Biochemist: The target is a bacterial lipid/polyisoprenoid-binding YceI-like domain-containing protein.

Target sequence: MKNFGFSLLLMVFALSSVFAQEWKIASNYTIAFDSDDASGIFEELSGDITFDPNNLEKSKFVLVIKVGSIATGNFLKNSHAKGKDWFDGDNYPNIKFISNTNGFKKIADIGYEVTGHLQMHGVSKQITILFTFSNNTLKAKFSVDRTDYGIGDPNNGVSKTIKINATIPLKKK

Starting minibinder: DDDDALEDILMALLQLVRFLQRQLKRKGKGKDKEEIKEEIKKLKKLMRKLEKKIRKREEKREKKEKNQ

The two are predicted to dock like this:
């Protein structure tokens, strides 16, 4: 009896150390952006999240944002942002972040970095994002230079910087 | 607001810890390494305290929302 229960506990512990935790994105996420031209959110986020603080080499982020879900609080701004002068959502309907193999590092108890590719407006660039994971929630604040992705006129006199504030609550699969 | 400011400080501390960890990999003298390691320890301790404060404020808001 006791030896059987002890062996079963060791089996469960060993399986946990081989696999990294898989997560579902909860419905109360926020992907906020702020730039000189506009601020708002993207309402549609999906993806596959594997993340385990104790097994970073098995962790993987695949995040997809629908350009068409942009919400600035203004119909004309939403339409402009989806148009050819900005995100060009008809040709490039998705913004994606895909983490690199072995792209994760632990920085502090709840702080990590992930290196991967941000795909936006037909351009793929490697970036490194610092994030926290606490209370089953991913949080990141970072900046993107829109002109690296050919978004907007670089000489229009407004800032190239788009600030991103992401809060992504997770539920275990 | 205060919650946004706390998150900004937490992210700034994370950036600084990352910066100092990269300096450790590039360092020359052993004494400089020990000073950087000690600073990293202090910053990580601050981050833990700040995370606890943020978590407690989030838990308080969640309880208030449930009771409404």
């Amino acid at each position: 009896m006791k030896n059987f229960g002890f062996s079963l506990l060791l089996m469960v512990f060993a399986l946990s150390s081989v696999f990294a935790q898989e997560w579902k994105i909860a419905s109360n996420y926020t992907i906020a952006f702020d730039s000189d031209d506009a601020s708002g959110i993207f309402e549609e986020l999906s993806g596959d999240i594997t993340f385990d603080p104790n097994n970073l080499e098995k962790s993987k982020f695949v995040l997809v944002i629908k350009v068409g879900s942009i919400a600035t609080g203004n119909f004309l701004k939403n339409s402009h942002a989806k148009g050819k002068d900005w995100f060009d959502g008809d040709n490039y309907p998705n913004i994606k972040f895909i983490s690199n193999t072995n792209g994760f590092k632990k920085i502090a108890d709840i702080g990590y970095e992930v290196t991967g590719h941000l795909q936006m407006h037909g351009v793929s660039k490697q970036i490194t994002i610092l994030f926290t994971f606490s209370n089953n929630t991913l949080k990141a604040k970072f900046s993107v230079d829109r002109t690296d992705y050919g978004i907007g006129d670089p000489n229009n006199g407004v800032s190239k910087t788009i600030k991103i504030n992401a809060t992504i609550p997770l539920k275990k699969k | 607001d205060d919650d946004d400011a706390l998150e900004d400080i937490l992210m700034a501390l994370l950036q600084l810890v990352r910066f100092l960890q990269r300096q450790l990999k590039r360092k020359g003298k052993g004494k400089d390494k020990e000073e950087i390691k000690e600073e990293i320890k202090k910053l990580k301790k601050l981050m833990r305290k700040l995370e606890k404060k943020i978590r407690k404020r989030e838990e308080k808001r969640e309880k208030k929302e449930k009771n409404q």

Structural biologist: All structures and binding effects here are computed predictions, not laboratory measurements.

Biochemist: The first mutant of the binder combines M11->V, V17->K, K25->W and I54->Q. On the target, M11 lies against L130 and K141, V17 meets I107, K25 sits near the like-charged K105, and I54 grazes K139. What happens?

Structural biologist: The predicted loss is large, with no reliable placement of the binder. Shrinking M11 and charging V17 may spoil hydrophobic contacts, though the mutations can't be separated.

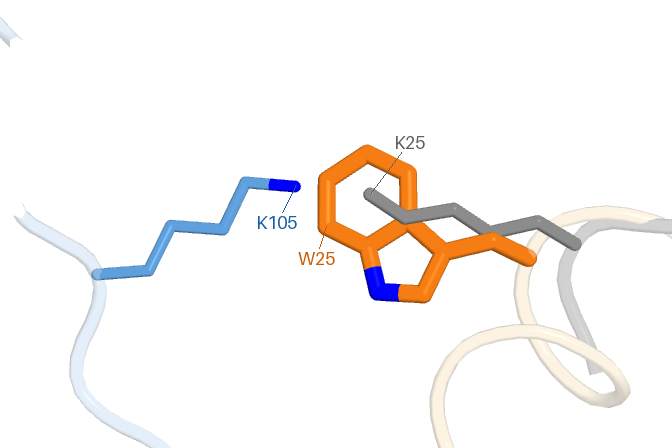
K25->W near target K105, overlaid on the earlier pose, with the old side chain gray, the new one orange and target residues blue. In every panel, a dashed line is a polar contact in that particular model; only those that persist from model to model count as bonds in the text.

Biochemist: What about R18->Y, Q21->K, L46->M and E58->Q? R18 touches target I107 and L130 and forms a salt bridge with E113. Q21 hydrogen-bonds to the target's I107 backbone, E58 pairs with its K139, and L46 has no lasting partner.

Structural biologist: Predicted binding is essentially unchanged, so the starting design remains the current lead. Y18 rests on target E113 and L130, K21 keeps the backbone bond, and Q58 hydrogen-bonds to target N135. The ring may compensate for the lost salt bridges.

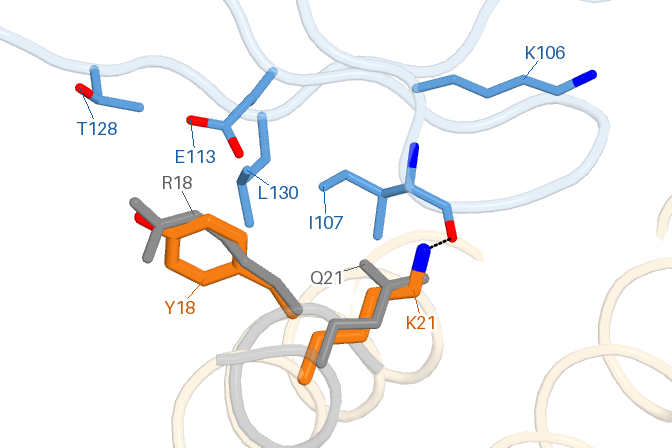
R18->Y and Q21->K with target I107, E113 and L130.

Biochemist: Next are M11->F, at the contact with target L130 and K141, and K33->R, away from the interface.

Structural biologist: The modelled interaction gets stronger, and this becomes the current lead. F11 spreads across target F131, T132, K139, A140 and K141. R33 still touches nothing consistently, so the likely cause is the flat ring covering these strands, including the nonpolar stems of the lysines.

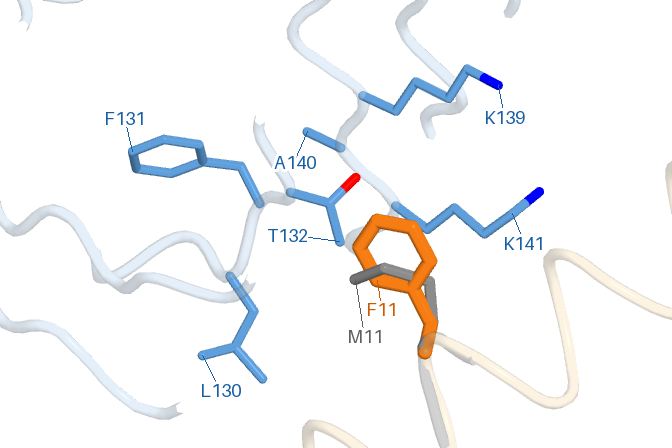
M11->F with target L130 to T132 and K139 to K141.

Biochemist: Now E7->M, F11->L, K44->A and E51->P. E7 forms a salt bridge with target K139, and F11 covers that strand patch. K44 touches target A108, while E51 meets I110 and hydrogen-bonds to S134.

Structural biologist: Predicted binding falls sharply, and no dependable complex emerges. The ring and the salt bridge both go, and proline may disrupt the second helix.

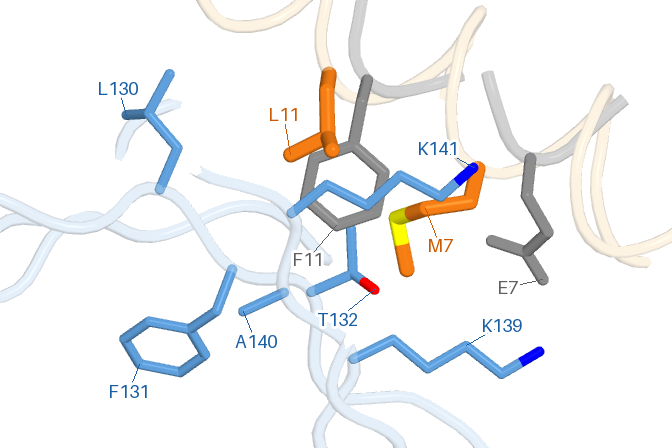
F11->L and E7->M with target F131, T132, K139 and K141.

Biochemist: And E7->A, R18->N, K44->R and I54->M? On the target, E7 pairs with K139, R18 spans I107, E113 and L130, K44 meets A108, and I54 brushes K139.

Structural biologist: That gives a large predicted loss. A7 and M54 lose touch with the target, and N18 keeps I107 and L130 but not E113. The binder's Q21 backbone bond and E58 salt bridge also disappear. R44 bonds to the target's I107 backbone and R22 picks up E113, but these apparently can't compensate.

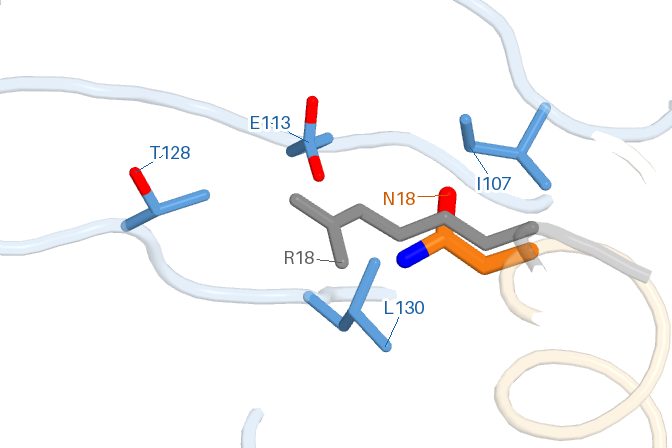
R18->N with target I107, E113, T128 and L130.

Biochemist: Take E7->G and Q21->Y, at the salt bridge to target K139 and the hydrogen bond to its I107 backbone.

Structural biologist: The modelled interaction gets weaker. G7 makes no lasting contact, and Y21 leans on I107 without the bond. Neighbors shift too, with F11 trading target K139 for L130. Losing both polar anchors is a plausible cause, and glycine may loosen the helix.

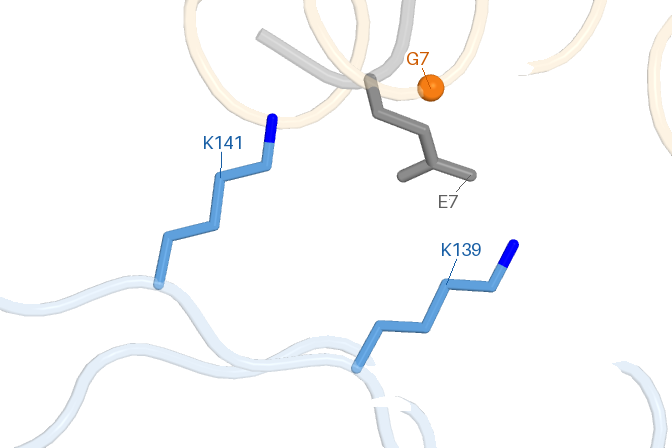
E7->G with target K139 and K141.

Biochemist: How about L14->T and R55->E? L14 nestles among target I107, G111 and L130, while R55 only skims target S134.

Structural biologist: Predicted binding is greatly reduced, and the binder has no convincing position. I suspect position 14, since threonine is shorter and more polar than this hydrophobic spot seems to suit.

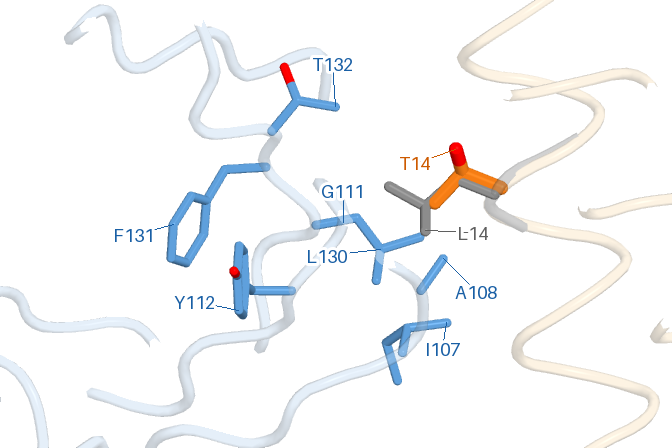
L14->T with target I107, G111 and L130, overlaid on the earlier pose.

Biochemist: Then E7->R, F11->M, L14->S and Q15->E. E7 pairs with target K139, F11 covers the adjacent strands, L14 sits between target I107 and L130, and Q15 touches L130.

Structural biologist: The result is a heavy predicted loss, without a trustworthy bound structure. Arginine would face a like charge, while methionine and serine probably bury less nonpolar surface.

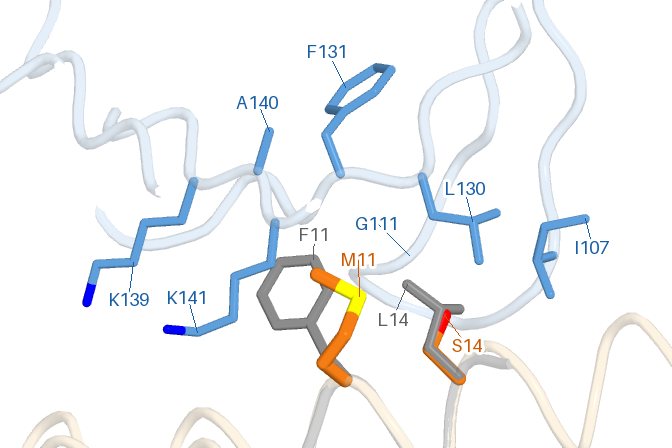
F11->M and L14->S with target I107, L130, F131 and K139, overlaid on the earlier pose.

Biochemist: On the second helix, what do R48->Q and E51->Q do? R48 forms a salt bridge with target D109, and E51 contacts target I110 and S134.

Structural biologist: Predicted binding holds about level, and the current lead stays. Q48 hardly reaches D109, while Q51 keeps both the I110 contact and the S134 hydrogen bond. Neither charge appears essential.

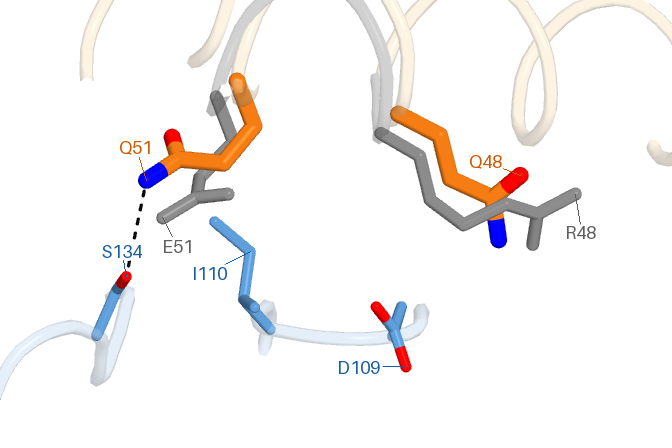
E51->Q and R48->Q with target D109, I110 and S134.

Biochemist: Consider L10->Y, Q15->R, R18->F and E58->Q. In the current lead, L10 only brushes target I110 and T132. Q15 meets the target's L130, R18 bridges to its E113 beside I107 and L130, and E58 pairs with its K139.

Structural biologist: It's a predicted gain, and the current lead now carries all four. On the target, Y10 settles against I110 and T132, R15 adds a hydrogen bond to the K141 backbone, and F18 covers I107, E113, T128 and L130. Q58 loses contact, and binder K44 moves from target A108 to the I107 backbone. Broader packing and the new bonds probably outweigh the lost salt bridges, but no single mutation can take the credit.

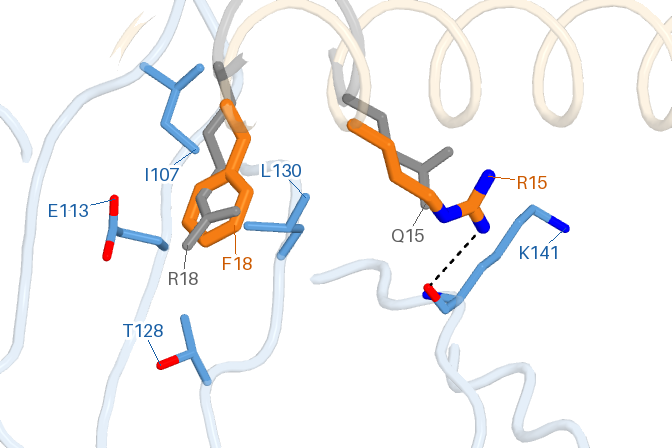
R18->F and Q15->R with target I107, E113, T128, L130 and K141.

Biochemist: What of F11->I and Q21->Y? F11 covers target F131, T132 and K139 to K141, and Q21 bonds to the target's I107 backbone.

Structural biologist: The modelled interaction gets much weaker. I11 reaches only the two lysines, and Y21 touches I107 without hydrogen bonding. A branched side chain seems a poor substitute for the ring, even though Y10 gains a bond to the target's I110 backbone.

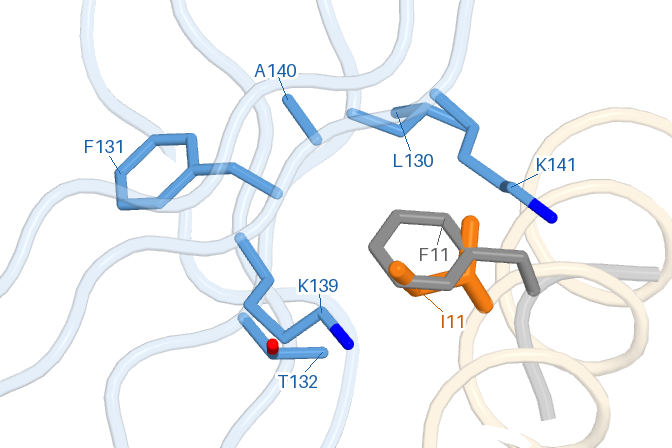
F11->I with target F131, T132, K139, A140 and K141.

Biochemist: Suppose we have Y10->M and F18->M. Y10 lies against target I110 and T132, and F18 against target I107, E113, T128 and L130.

Structural biologist: Predicted binding is reduced. M10 keeps only I110, and M18 only I107 and L130. Flexible methionines probably cover the surface less well than rings, so hydrophobicity alone seems insufficient.

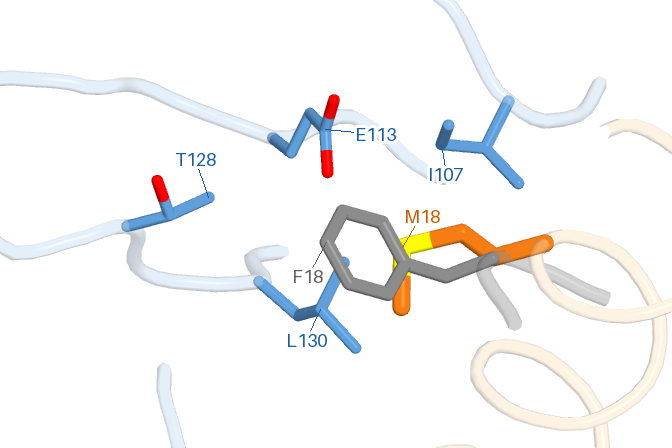
F18->M with target I107, E113, T128 and L130.

Biochemist: Next come E7->L, R22->A, K44->R and R48->Q. On the target, E7 pairs with K139, K44 bonds to the I107 backbone, and R48 touches D109. R22 has no regular partner.

Structural biologist: A large predicted loss follows, and the binder's placement becomes uncertain. R48->Q was tolerated in an earlier mutant, so the missing E7 salt bridge is my main suspect, although it isn't isolated.

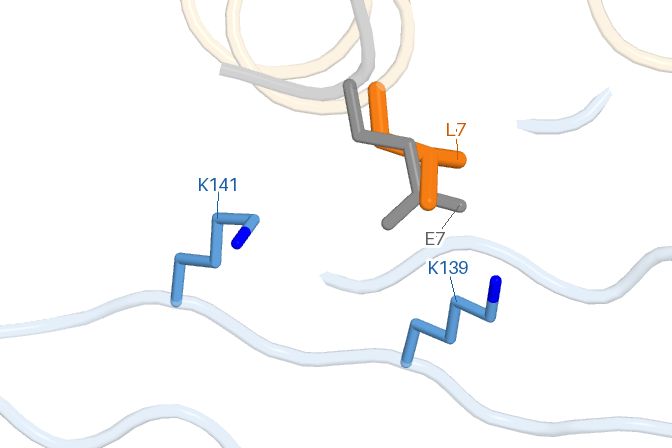
E7->L with target K139 and K141, overlaid on the earlier pose.

Biochemist: And E7->M, Q21->K, K42->M and R57->E? E7 and Q21 hold target K139 and the I107 backbone respectively, and the other two are off the interface.

Structural biologist: The modelled interaction is weaker here. M7 still touches K139 but cannot form a salt bridge, and K21 bonds to the backbone of target K106 instead. Lysine at 21 was tolerated before, when it kept the I107 bond, so either that shift or the lost acid could matter.

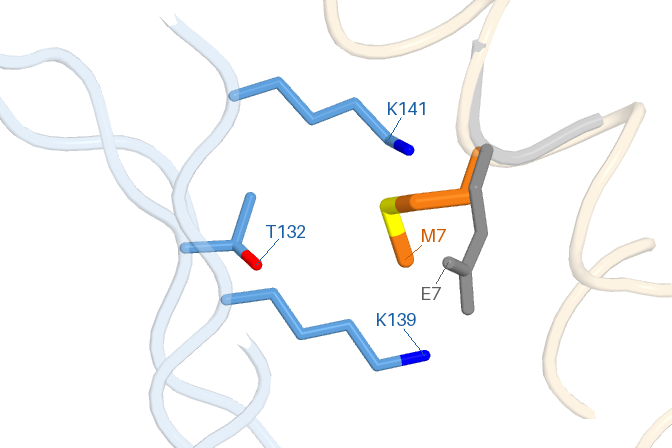
E7->M with target T132, K139 and K141.

Biochemist: What about Y10->F, F11->G, L14->F and R15->E? On the target, Y10 meets I110 and T132, F11 the patch around F131 and A140, L14 the spot by G111, and R15 both L130 and the K141 backbone.

Structural biologist: Predicted binding drops steeply, leaving no credible arrangement. Glycine removes the ring at 11, phenylalanine may crowd position 14, and glutamate cannot donate arginine's hydrogen bond. Any of these could contribute.

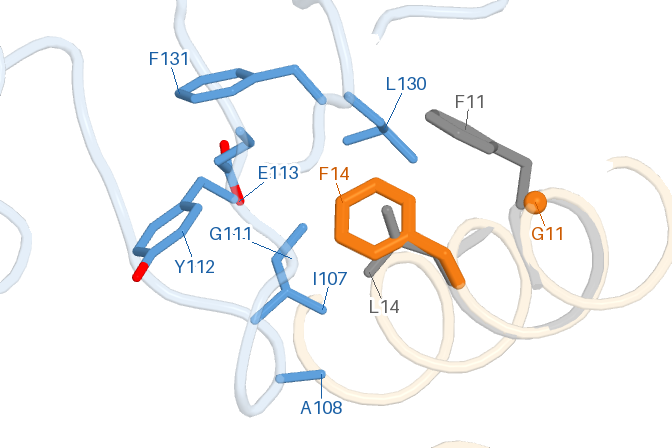
L14->F and F11->G with target I107, G111, L130 and F131, overlaid on the earlier pose.

Biochemist: Now F11->W, R15->K, Q21->E and R48->E. F11 occupies its strand patch, R15 and Q21 bond to the target backbone at K141 and I107, and R48 touches target D109.

Structural biologist: The predicted loss is substantial. W11 keeps the whole patch and adds target L130, so its contacts don't explain the result. More likely culprits are the two lost backbone bonds and the new acids. E21 pairs with target K105 but sits near the like-charged E113, and E48 loses D109.

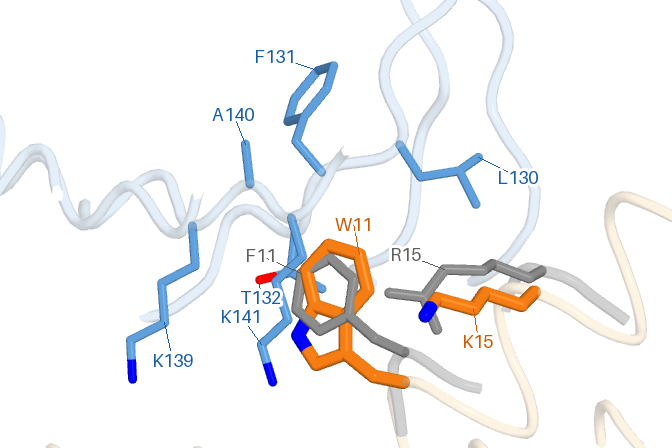
F11->W and R15->K with target L130, F131, K139 and K141.

Biochemist: How do F11->M and E51->M fare? F11 spans target F131, T132 and K139 to K141, and E51 touches target I110.

Structural biologist: Predicted binding is strongly reduced. M11 holds only F131 and A140, while M51 adds target D109. Binder L14 also loses target L130, and Q21 its backbone bond, which suggests that the first helix sits less snugly without the ring.

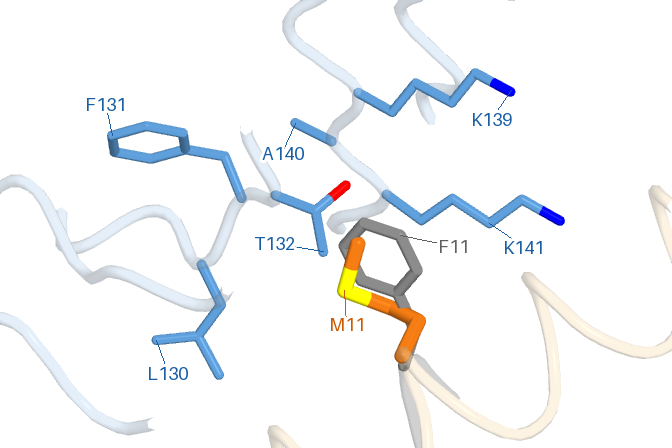
F11->M with target F131, T132, K139, A140 and K141.

Biochemist: Which design comes out best overall?

Structural biologist: The current lead, with L10->Y, M11->F, Q15->R, R18->F, K33->R and E58->Q. Its interface is confidently modelled, and its predicted binding is improved over the start.

Final sequence: DDDDALEDIYFALLRLVFFLQRQLKRKGKGKDREEIKEEIKKLKKLMRKLEKKIRKRQEKREKKEKNQ

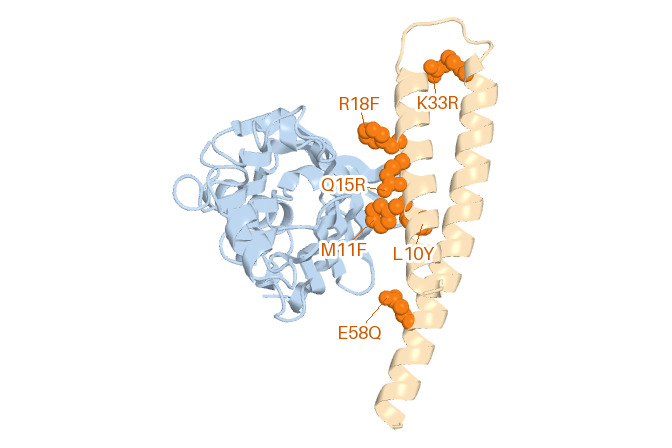
The whole final complex, with the target pale blue, the binder pale orange and side chains that differ from the start as orange spheres.

Biochemist: So what does this target want from a binder?

Structural biologist: The predictions favor a first helix that lays rings and a leucine across the target's strands. Phenylalanine at 11, over target F131, T132 and K139 to K141, has the best support. Leucine at 14 suits the spot by target I107, G111 and L130. Rings at 10 and 18 extend the coverage toward the target's I110 and T128.

Around that core, they favor glutamate at 7 for target K139, and hydrogen-bond donors that reach the target backbone, namely R15 for K141 and Q21 for I107. Binder D8 also pairs with target K141, though it is never varied. The second helix contacts target I107 to I110, and its charges at 48, 51 and 58 look dispensable.

The predictions argue against small or aliphatic residues at 11, polar or bulky ones at 14, removing the acid at 7, adding acids at 15 or 21, and proline within a helix. Since these mutations all come in groups, each preference remains an inference.